# Mutating a minibinder against a phage protein

The target is a phage protein.

Target sequence: MTLPENYRRVLNLIKVGADNPITGAEISLILKLEERSVQSIISSLITRYNVPIIGIRHGFNRGYFIPANKEELLGGAKAFYNQVQKEQERLSVLLNADLTSYKELLKGG

Starting binder sequence: SFLRRRREAVREFAGLERRLRELVERGASPEEFSALLDALHAFIDANHKYMSPELRAQAGALIEAIEDAYIEAQQ

Here is the predicted structure of the unmutated complex.
């Protein structure tokens, strides 16, 4: 099984090891693909092609890499799990939100 | 205008769906499916702000359908 051409080009830029992340913006610049397309391709590589890509969203090490060992894999999976939990908390706030109460926070003292 | 561009996006998307059906019917090569996949990504990049949530979901489903057709064509 081989990948579509641009999927292969994206995968080739994603290096092994947490010390070698590459951002979606960097991939976009190198391949001259829009970031939205790069994000879609990476999502497919993970979910449809089972490539173990870890994405770090924040900090100096933000970007994508393939884990070099089980420790990196488990660390990336834990970080992702924590992100999912935080997003679920945000959703709960939105589902219970009062559309006007926030305006009290904008009043001066 | 926004509404005109939204209608144009729907029209162009239907064209991409028709292209997939045509390629599948004639047993097209993996390269032809890859080119269609590239065209769909370019369409999304150009039109995303005019696409309804429903059309965006349909575009995601079409990506998956083309990916499946690509795999099938490689056998």
């Amino acid at each position: 099984m081989t990948l579509p051409e641009n999927y292969r080009r994206v995968l080739n830029l994603i290096k092994v090891g947490a010390d070698n992340p590459i951002t979606g913006a960097e991939i976009s610049l190198i391949l001259k693909l829009e970031e939205r397309s790069v994000q879609s391709i990476i999502s497919s590589l993970i979910t449809r092609y089972n490539v173990p890509i870890i994405g770090i969203r924040h900090g100096f090490n933000r970007g994508y890499f393939i884990p070099a060992n089980k420790e990196e894999l488990l660390g990336g999976a834990k970080a992702f799990y924590n992100q999912v939990q935080k997003e679920q908390e945000r959703l709960s706030v939105l589902l219970n939100a009062d559309l006007t109460s926030y305006k009290e926070l904008l009043k001066g003292g | 205008s926004f509404l005109r561009r939204r209608r144009e996006a729907v029209r162009e998307f239907a064209g991409l769906e028709r292209r997939l059906r045509e390629l599948v019917e004639r047993g097209a090569s993996p390269e032809e499916f890859s080119a269609l996949l590239d065209a769909l990504h370019a369409f999304i990049d150009a039109n995303h702000k005019y696409m309804s949530p429903e059309l965006r979901a349909q575009a995601g489903a079409l990506i998956e359908a083309i990916e499946d057709a690509y795999i099938e064509a490689q056998q």

Every structure and binding outcome here is a computed prediction, with no affinity measurement behind it.

## Contacts around the target's N-terminus and Arg48

Round 1 applies p.Glu64Arg/p.Tyr70Leu to binder helix 3. Glu64 forms a salt bridge with target Arg48, while Tyr70 rests against target Leu3 and Pro4 and hydrogen-bonds to Thr2 and the Leu3 backbone. The variant underperforms in silico, so the starting design remains the current lead. Its placement on the target is uncertain. Repulsion between arginines and loss of the aromatic ring are both plausible causes.

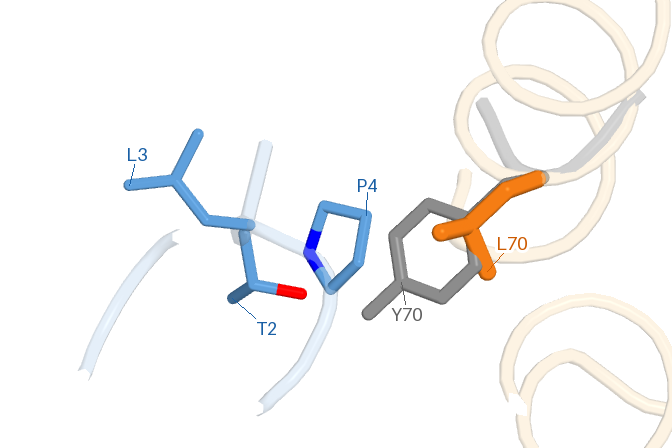
Mutation p.Tyr70Leu overlaid on the earlier pose, with the old side chain gray, the new one orange, and target Thr2, Leu3 and Pro4 blue. The close-ups each come from a single predicted structure, whose polar contacts are dashed; the description keeps to bonds found in a majority of the models.

Round 2 combines p.Ser34Asp/p.Glu67Leu. Ser34, in binder helix 2, only grazes target Pro4 and Glu5. Glu67, in helix 3, hydrogen-bonds to target Tyr7 and Ser44 and pairs with Arg48. Predicted affinity rises, and both mutations enter the current lead. Asp34 meets Pro4 and hydrogen-bonds to the Glu5 backbone, while Leu67 lies against Tyr7 and Arg48 without the former polar bonds. The gain could come from the backbone bond, a better nonpolar fit, or both.

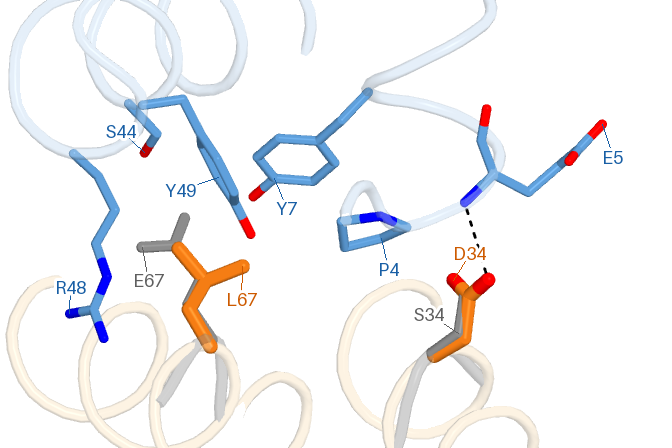
Mutations p.Ser34Asp/p.Glu67Leu with target Pro4, Glu5, Tyr7, Ser44, Arg48 and Tyr49.

## The target's Glu34–Ser37 patch and binder helix 3

Round 3 tests p.His48Leu in binder helix 2, where the histidine leans on target Arg36 and hydrogen-bonds to it. The mutation is predicted to weaken binding greatly and is dropped. No reliable bound arrangement emerges. Leucine has neither a flat ring nor a polar group, so it probably offers little to arginine's planar guanidinium.

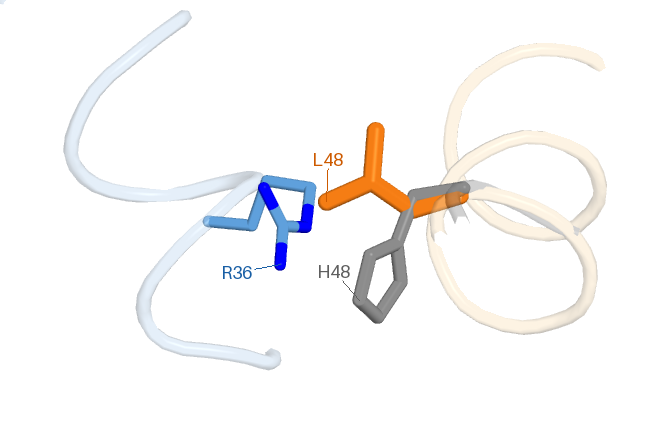
Mutation p.His48Leu overlaid on the earlier pose, beside target Arg36.

In round 4, p.Asp45Glu lengthens a helix 2 side chain that touches target Glu34 and hydrogen-bonds to Ser37. The variant comes out behind in the prediction, and the binder keeps Asp45. The new contacts cannot be assigned with confidence. Since the charge is unchanged, the extra methylene may carry the carboxylate past Ser37 or too near the acidic Glu34.

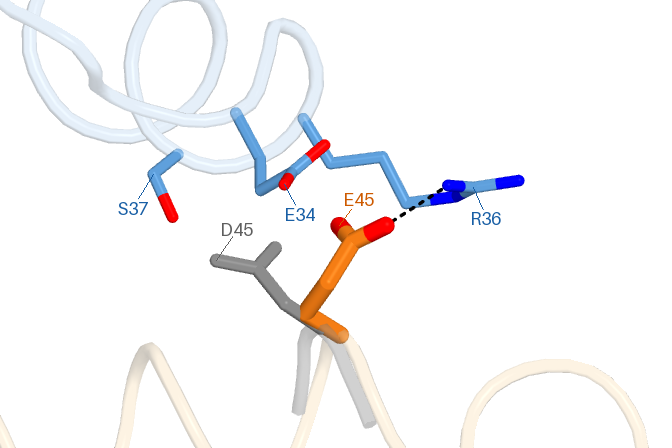
Mutation p.Asp45Glu with target Glu34, Arg36 and Ser37.

Round 5 introduces p.Leu67Ile/p.Ile71Phe in helix 3. Binder Leu67 sits against target Tyr7 and Arg48, and binder Ile71 just brushes Arg48 and Tyr49. Predicted affinity falls sharply, and neither mutation is kept. The modelled complex is too uncertain to show why. A beta-branched isoleucine might fit poorly at position 67, or the phenyl ring might crowd its neighbours.

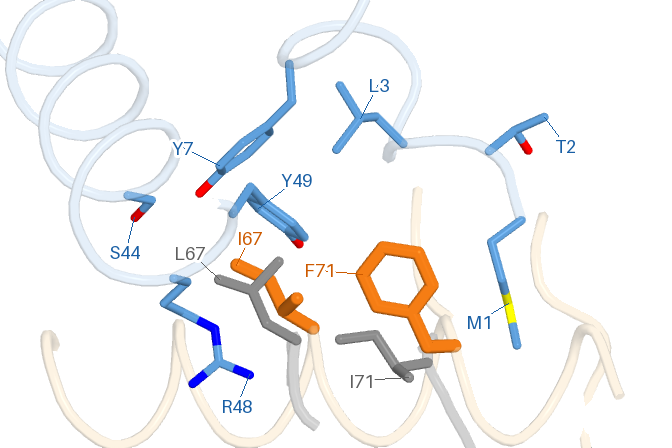
Mutations p.Leu67Ile/p.Ile71Phe with target residues including Met1, Tyr7, Arg48 and Tyr49.

Round 6 pairs p.Asp45His/p.Ile71Trp. It replaces the binder aspartate that contacts target Glu34 and Ser37, along with the isoleucine at the edge of target Arg48 and Tyr49. This pair underperforms badly in silico and is set aside. There is no dependable pose to inspect. Both side chains grow, so crowding is possible, as is loss of the Ser37 hydrogen bond.

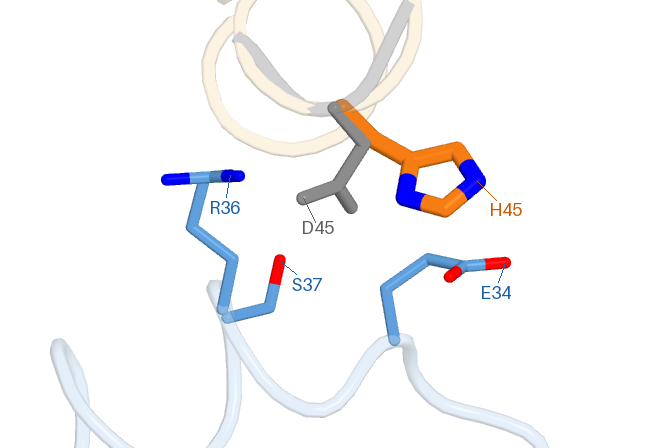
Mutation p.Asp45His overlaid on the earlier pose, near target Glu34, Arg36 and Ser37.

Round 7 makes p.His48Tyr, exchanging the binder histidine that touches and hydrogen-bonds to target Arg36. The mutation is predicted to improve binding and joins the current lead. Tyr48 lies against Arg36 without a hydrogen bond, and elsewhere binder Asp34 now sits near the like-charged target Glu5. With tyrosine ahead of histidine and leucine far behind, the likely requirement is an aromatic face, which can make a cation–π interaction with arginine.

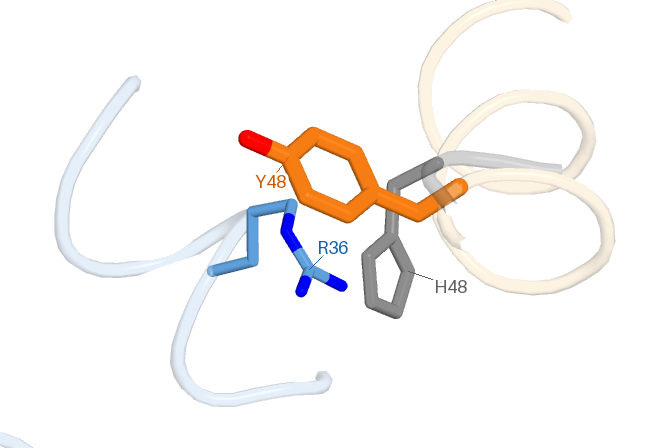
Mutation p.His48Tyr beside target Arg36.

## The target's N-terminal segment and the surface near Ser40

Round 8 brings p.Asp34Asn/p.Gln74Ala. Binder Asp34 touches target Pro4 and bonds to the Glu5 backbone, while Gln74, near the end of helix 3, hydrogen-bonds to the backbone and side chain of target Thr2. The variant comes out far behind in the prediction and is discarded. Asn34 keeps the backbone bond and removes the like-charge pairing, but loses the Pro4 contact. Ala74 hardly reaches Thr2, although binder Ile71 settles against target Tyr49. Losing either the Thr2 bonds or the aspartate could explain the drop.

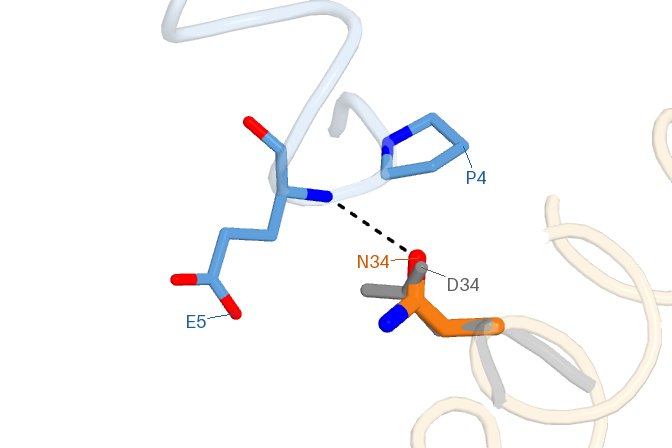
Mutation p.Asp34Asn with target Pro4 and Glu5.

In round 9 the mutations are p.Glu64Asp/p.Tyr70Phe. Binder Glu64 pairs with target Arg48, and binder Tyr70 covers target Leu3 and Pro4 while bonding to the Leu3 backbone. The variant outperforms the current lead in silico and replaces it. Asp64 preserves the salt bridge, and Phe70 preserves the packing without the hydrogen bond. The hydroxyl therefore seems dispensable, and a shorter acid may give up less freedom on binding, but neither mutation can be credited alone.

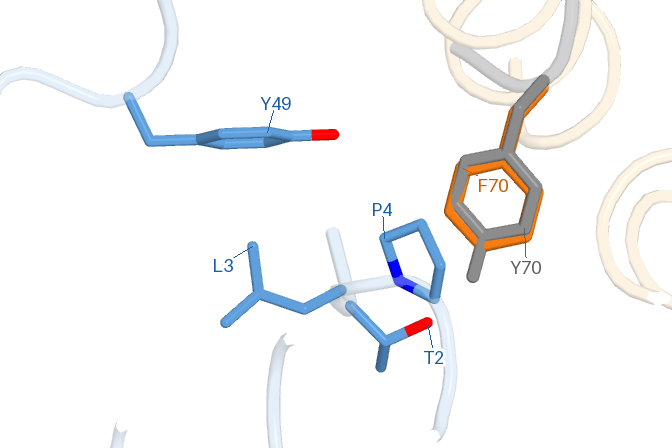
Mutation p.Tyr70Phe with target Thr2, Leu3, Pro4 and Tyr49.

Round 10 tests p.Ile44Arg in helix 2, where the isoleucine makes only glancing contact with target Arg36. Predicted affinity falls steeply, so Ile44 stays. The binder cannot be placed reliably. A long, positive side chain near Arg36 would plausibly repel it, and the isoleucine may also support the binder's own fold.

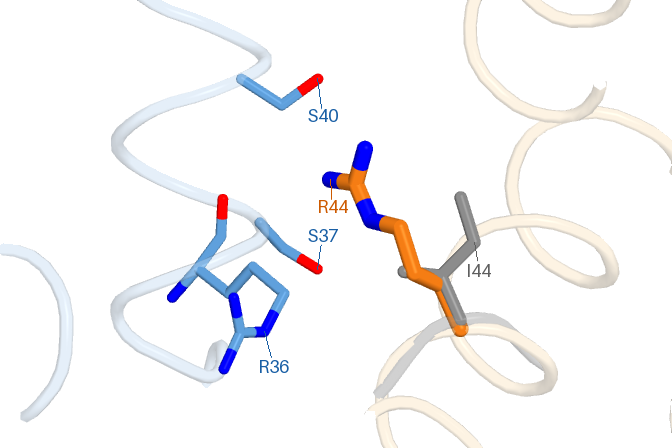
Mutation p.Ile44Arg overlaid on the earlier pose, with target Arg36, Ser37 and Ser40.

Round 11 applies p.Asp45Thr/p.Phe70Tyr. Binder Asp45 engages target Glu34 and Ser37, and binder Phe70 rests on target Leu3 and Pro4. Together the mutations are predicted to impair binding severely, and neither is carried forward. Thr45 reproduces the aspartate's contacts, while Tyr70 keeps the packing and adds hydrogen bonds to target Thr2 and the Leu3 backbone. The contacts do not explain this result, a reminder that extra hydrogen bonds need not improve a prediction.

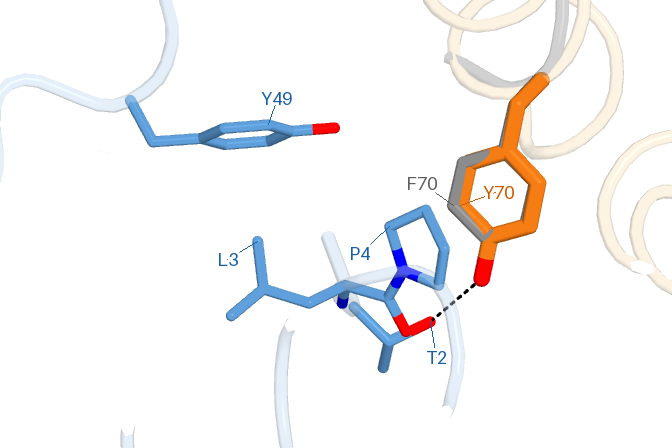
Mutation p.Phe70Tyr with target Thr2, Leu3, Pro4 and Tyr49.

Round 12 makes p.Ile63Asn in helix 3, at a residue that only skims target Tyr7, Ser40 and Ser44. The variant underperforms in silico, leaving Ile63 in place. Asn63 gains a hydrogen bond to Tyr7, but binder His41 loses its own and instead presses against target Tyr7 and Ile41. The new bond appears merely to displace an existing one, perhaps with the added cost of stripping water from an amide.

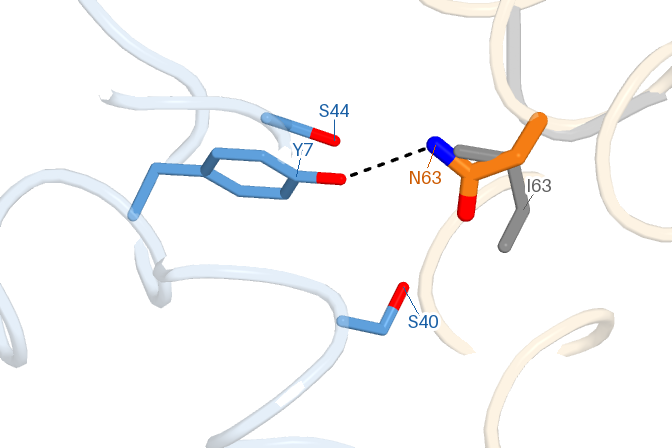
Mutation p.Ile63Asn with target Tyr7, Ser40 and Ser44.

## The binder's C-terminal end and the face of helix 2

Round 13 introduces p.Ile71Glu. In the current lead, this isoleucine lies against target Met1. The mutation is predicted to strengthen binding and is adopted. Glu71 retains the Met1 contact and adds a salt bridge to target Arg48 and a hydrogen bond to Tyr49. Its methylenes probably supply enough nonpolar surface, while the carboxylate reaches polar partners that isoleucine cannot bond to.

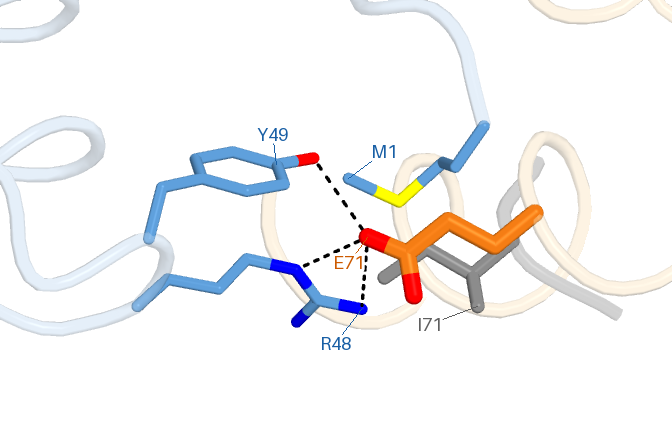
Mutation p.Ile71Glu with target Met1, Arg48 and Tyr49.

Round 14 reverses a charge with p.Asp34Lys. The binder aspartate touches target Pro4 and bonds to the backbone of Glu5, close to that residue's negative side chain. The variant comes out well behind in the prediction and is dropped. No trustworthy pose shows what lysine does. Glu5 begins a target helix, where exposed backbone NH groups generally favor a short, negative acceptor, and this may matter more than pairing with its side chain.

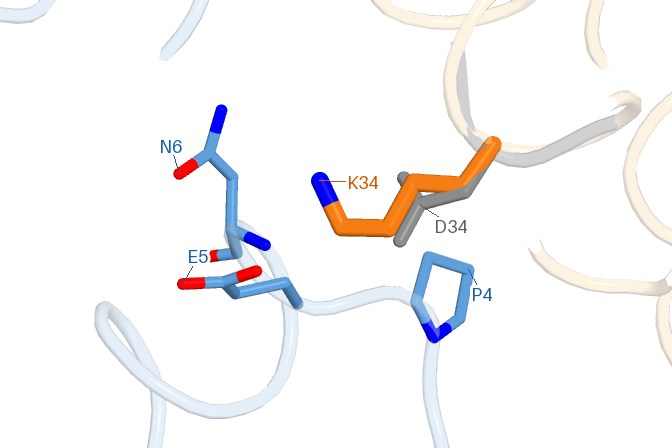
Mutation p.Asp34Lys overlaid on the earlier pose, with target Pro4, Glu5 and Asn6.

Round 15 combines p.Ile44Tyr/p.Gln74Asp. Binder Ile44 sits at the fringe of target Arg36, and binder Gln74 hydrogen-bonds to target Thr2. Predicted affinity falls by a wide margin, and the current lead stands. The bound geometry is unresolved. Aspartate is shorter than glutamine and lacks its hydrogen-bond donor, so it may lose Thr2, but tyrosine's bulk at position 44 could equally be responsible.

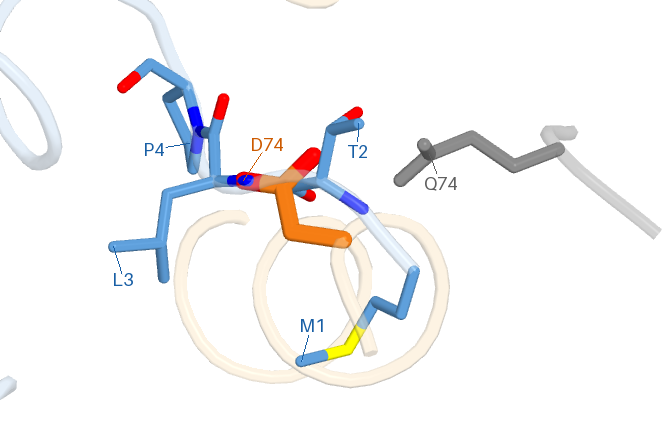
Mutation p.Gln74Asp overlaid on the earlier pose, with target Met1, Thr2, Leu3 and Pro4.

In round 16, p.Asp45Gln places a neutral amide where the binder aspartate touches target Glu34 and bonds to Ser37. It underperforms heavily in silico, so Asp45 is retained. Gln45 still meets Glu34, but the Ser37 hydrogen bond is gone. Alongside the glutamate result, this suggests that a short reach suits the site. Size may not be everything, since the threonine variant also falls behind, albeit with a second mutation.

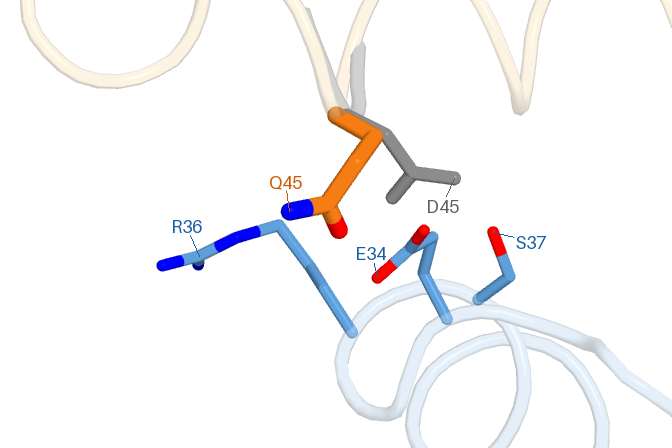
Mutation p.Asp45Gln with target Glu34, Arg36 and Ser37.

Round 17 tests p.Asp34Phe, replacing the binder aspartate that contacts target Pro4 and the Glu5 backbone. The mutation is predicted to weaken binding substantially and is not kept. Phe34 spreads across target Pro4, Glu5 and Asn6 but makes no backbone hydrogen bond. Broader packing apparently cannot substitute for a small acceptor at the start of this helix.

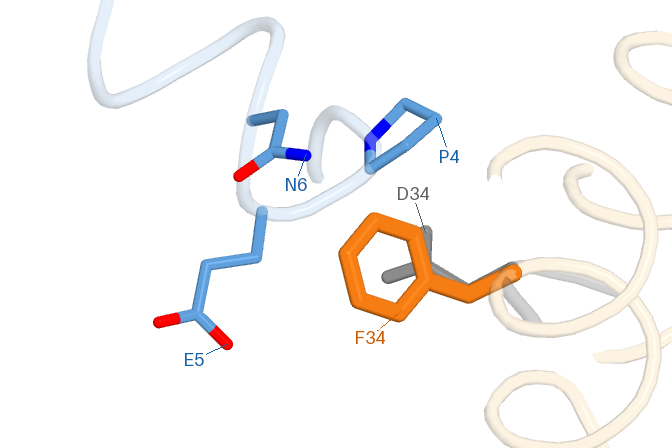
Mutation p.Asp34Phe with target Pro4, Glu5 and Asn6.

## The whole interface

The best design is the one from round 13, carrying p.Ser34Asp/p.His48Tyr/p.Glu64Asp/p.Glu67Leu/p.Tyr70Phe/p.Ile71Glu. It comes out far ahead of the starting design in the prediction, and its interface is modelled with confidence.

Final binder sequence: SFLRRRREAVREFAGLERRLRELVERGASPEEFDALLDALHAFIDANYKYMSPELRAQAGALIDAILDAFEEAQQ

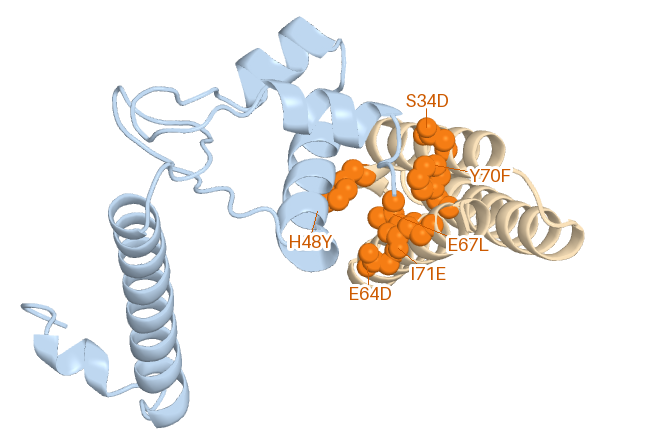
The whole final complex, with the target pale blue, the binder pale orange, and side chains that differ from the start as orange spheres.

On binder helix 2, the predictions favor aspartate at position 34 for the target's Glu5 backbone, aspartate at 45 for target Ser37, and an aromatic ring at 48 against target Arg36, with tyrosine the best tried. Single mutations support each preference. Binder Leu37, Asp38 and His41 also engage the target's Pro4–Tyr7 stretch, though no round varies them.

On helix 3, the predictions favor acids around target Arg48, supplied by binder Asp64, Asp68 and Glu71, the last also reaching target Tyr49. Binder Leu67 and Phe70 provide nonpolar cover for target Leu3, Pro4 and Tyr7, and the amide of binder Gln74 bonds to target Thr2. Among these choices, only the benefit of Glu71 is isolated.

The predictions argue against lysine or phenylalanine at binder position 34, longer side chains at 45, leucine at 48, arginine at 44, and an asparagine at 63 that competes for target Tyr7. Paired mutations also cast doubt on a positive charge at 64, large rings at 44 or 71, and shorter residues at 74. Overall, they favor side chains whose length and shape suit a particular target group over those that simply add contacts.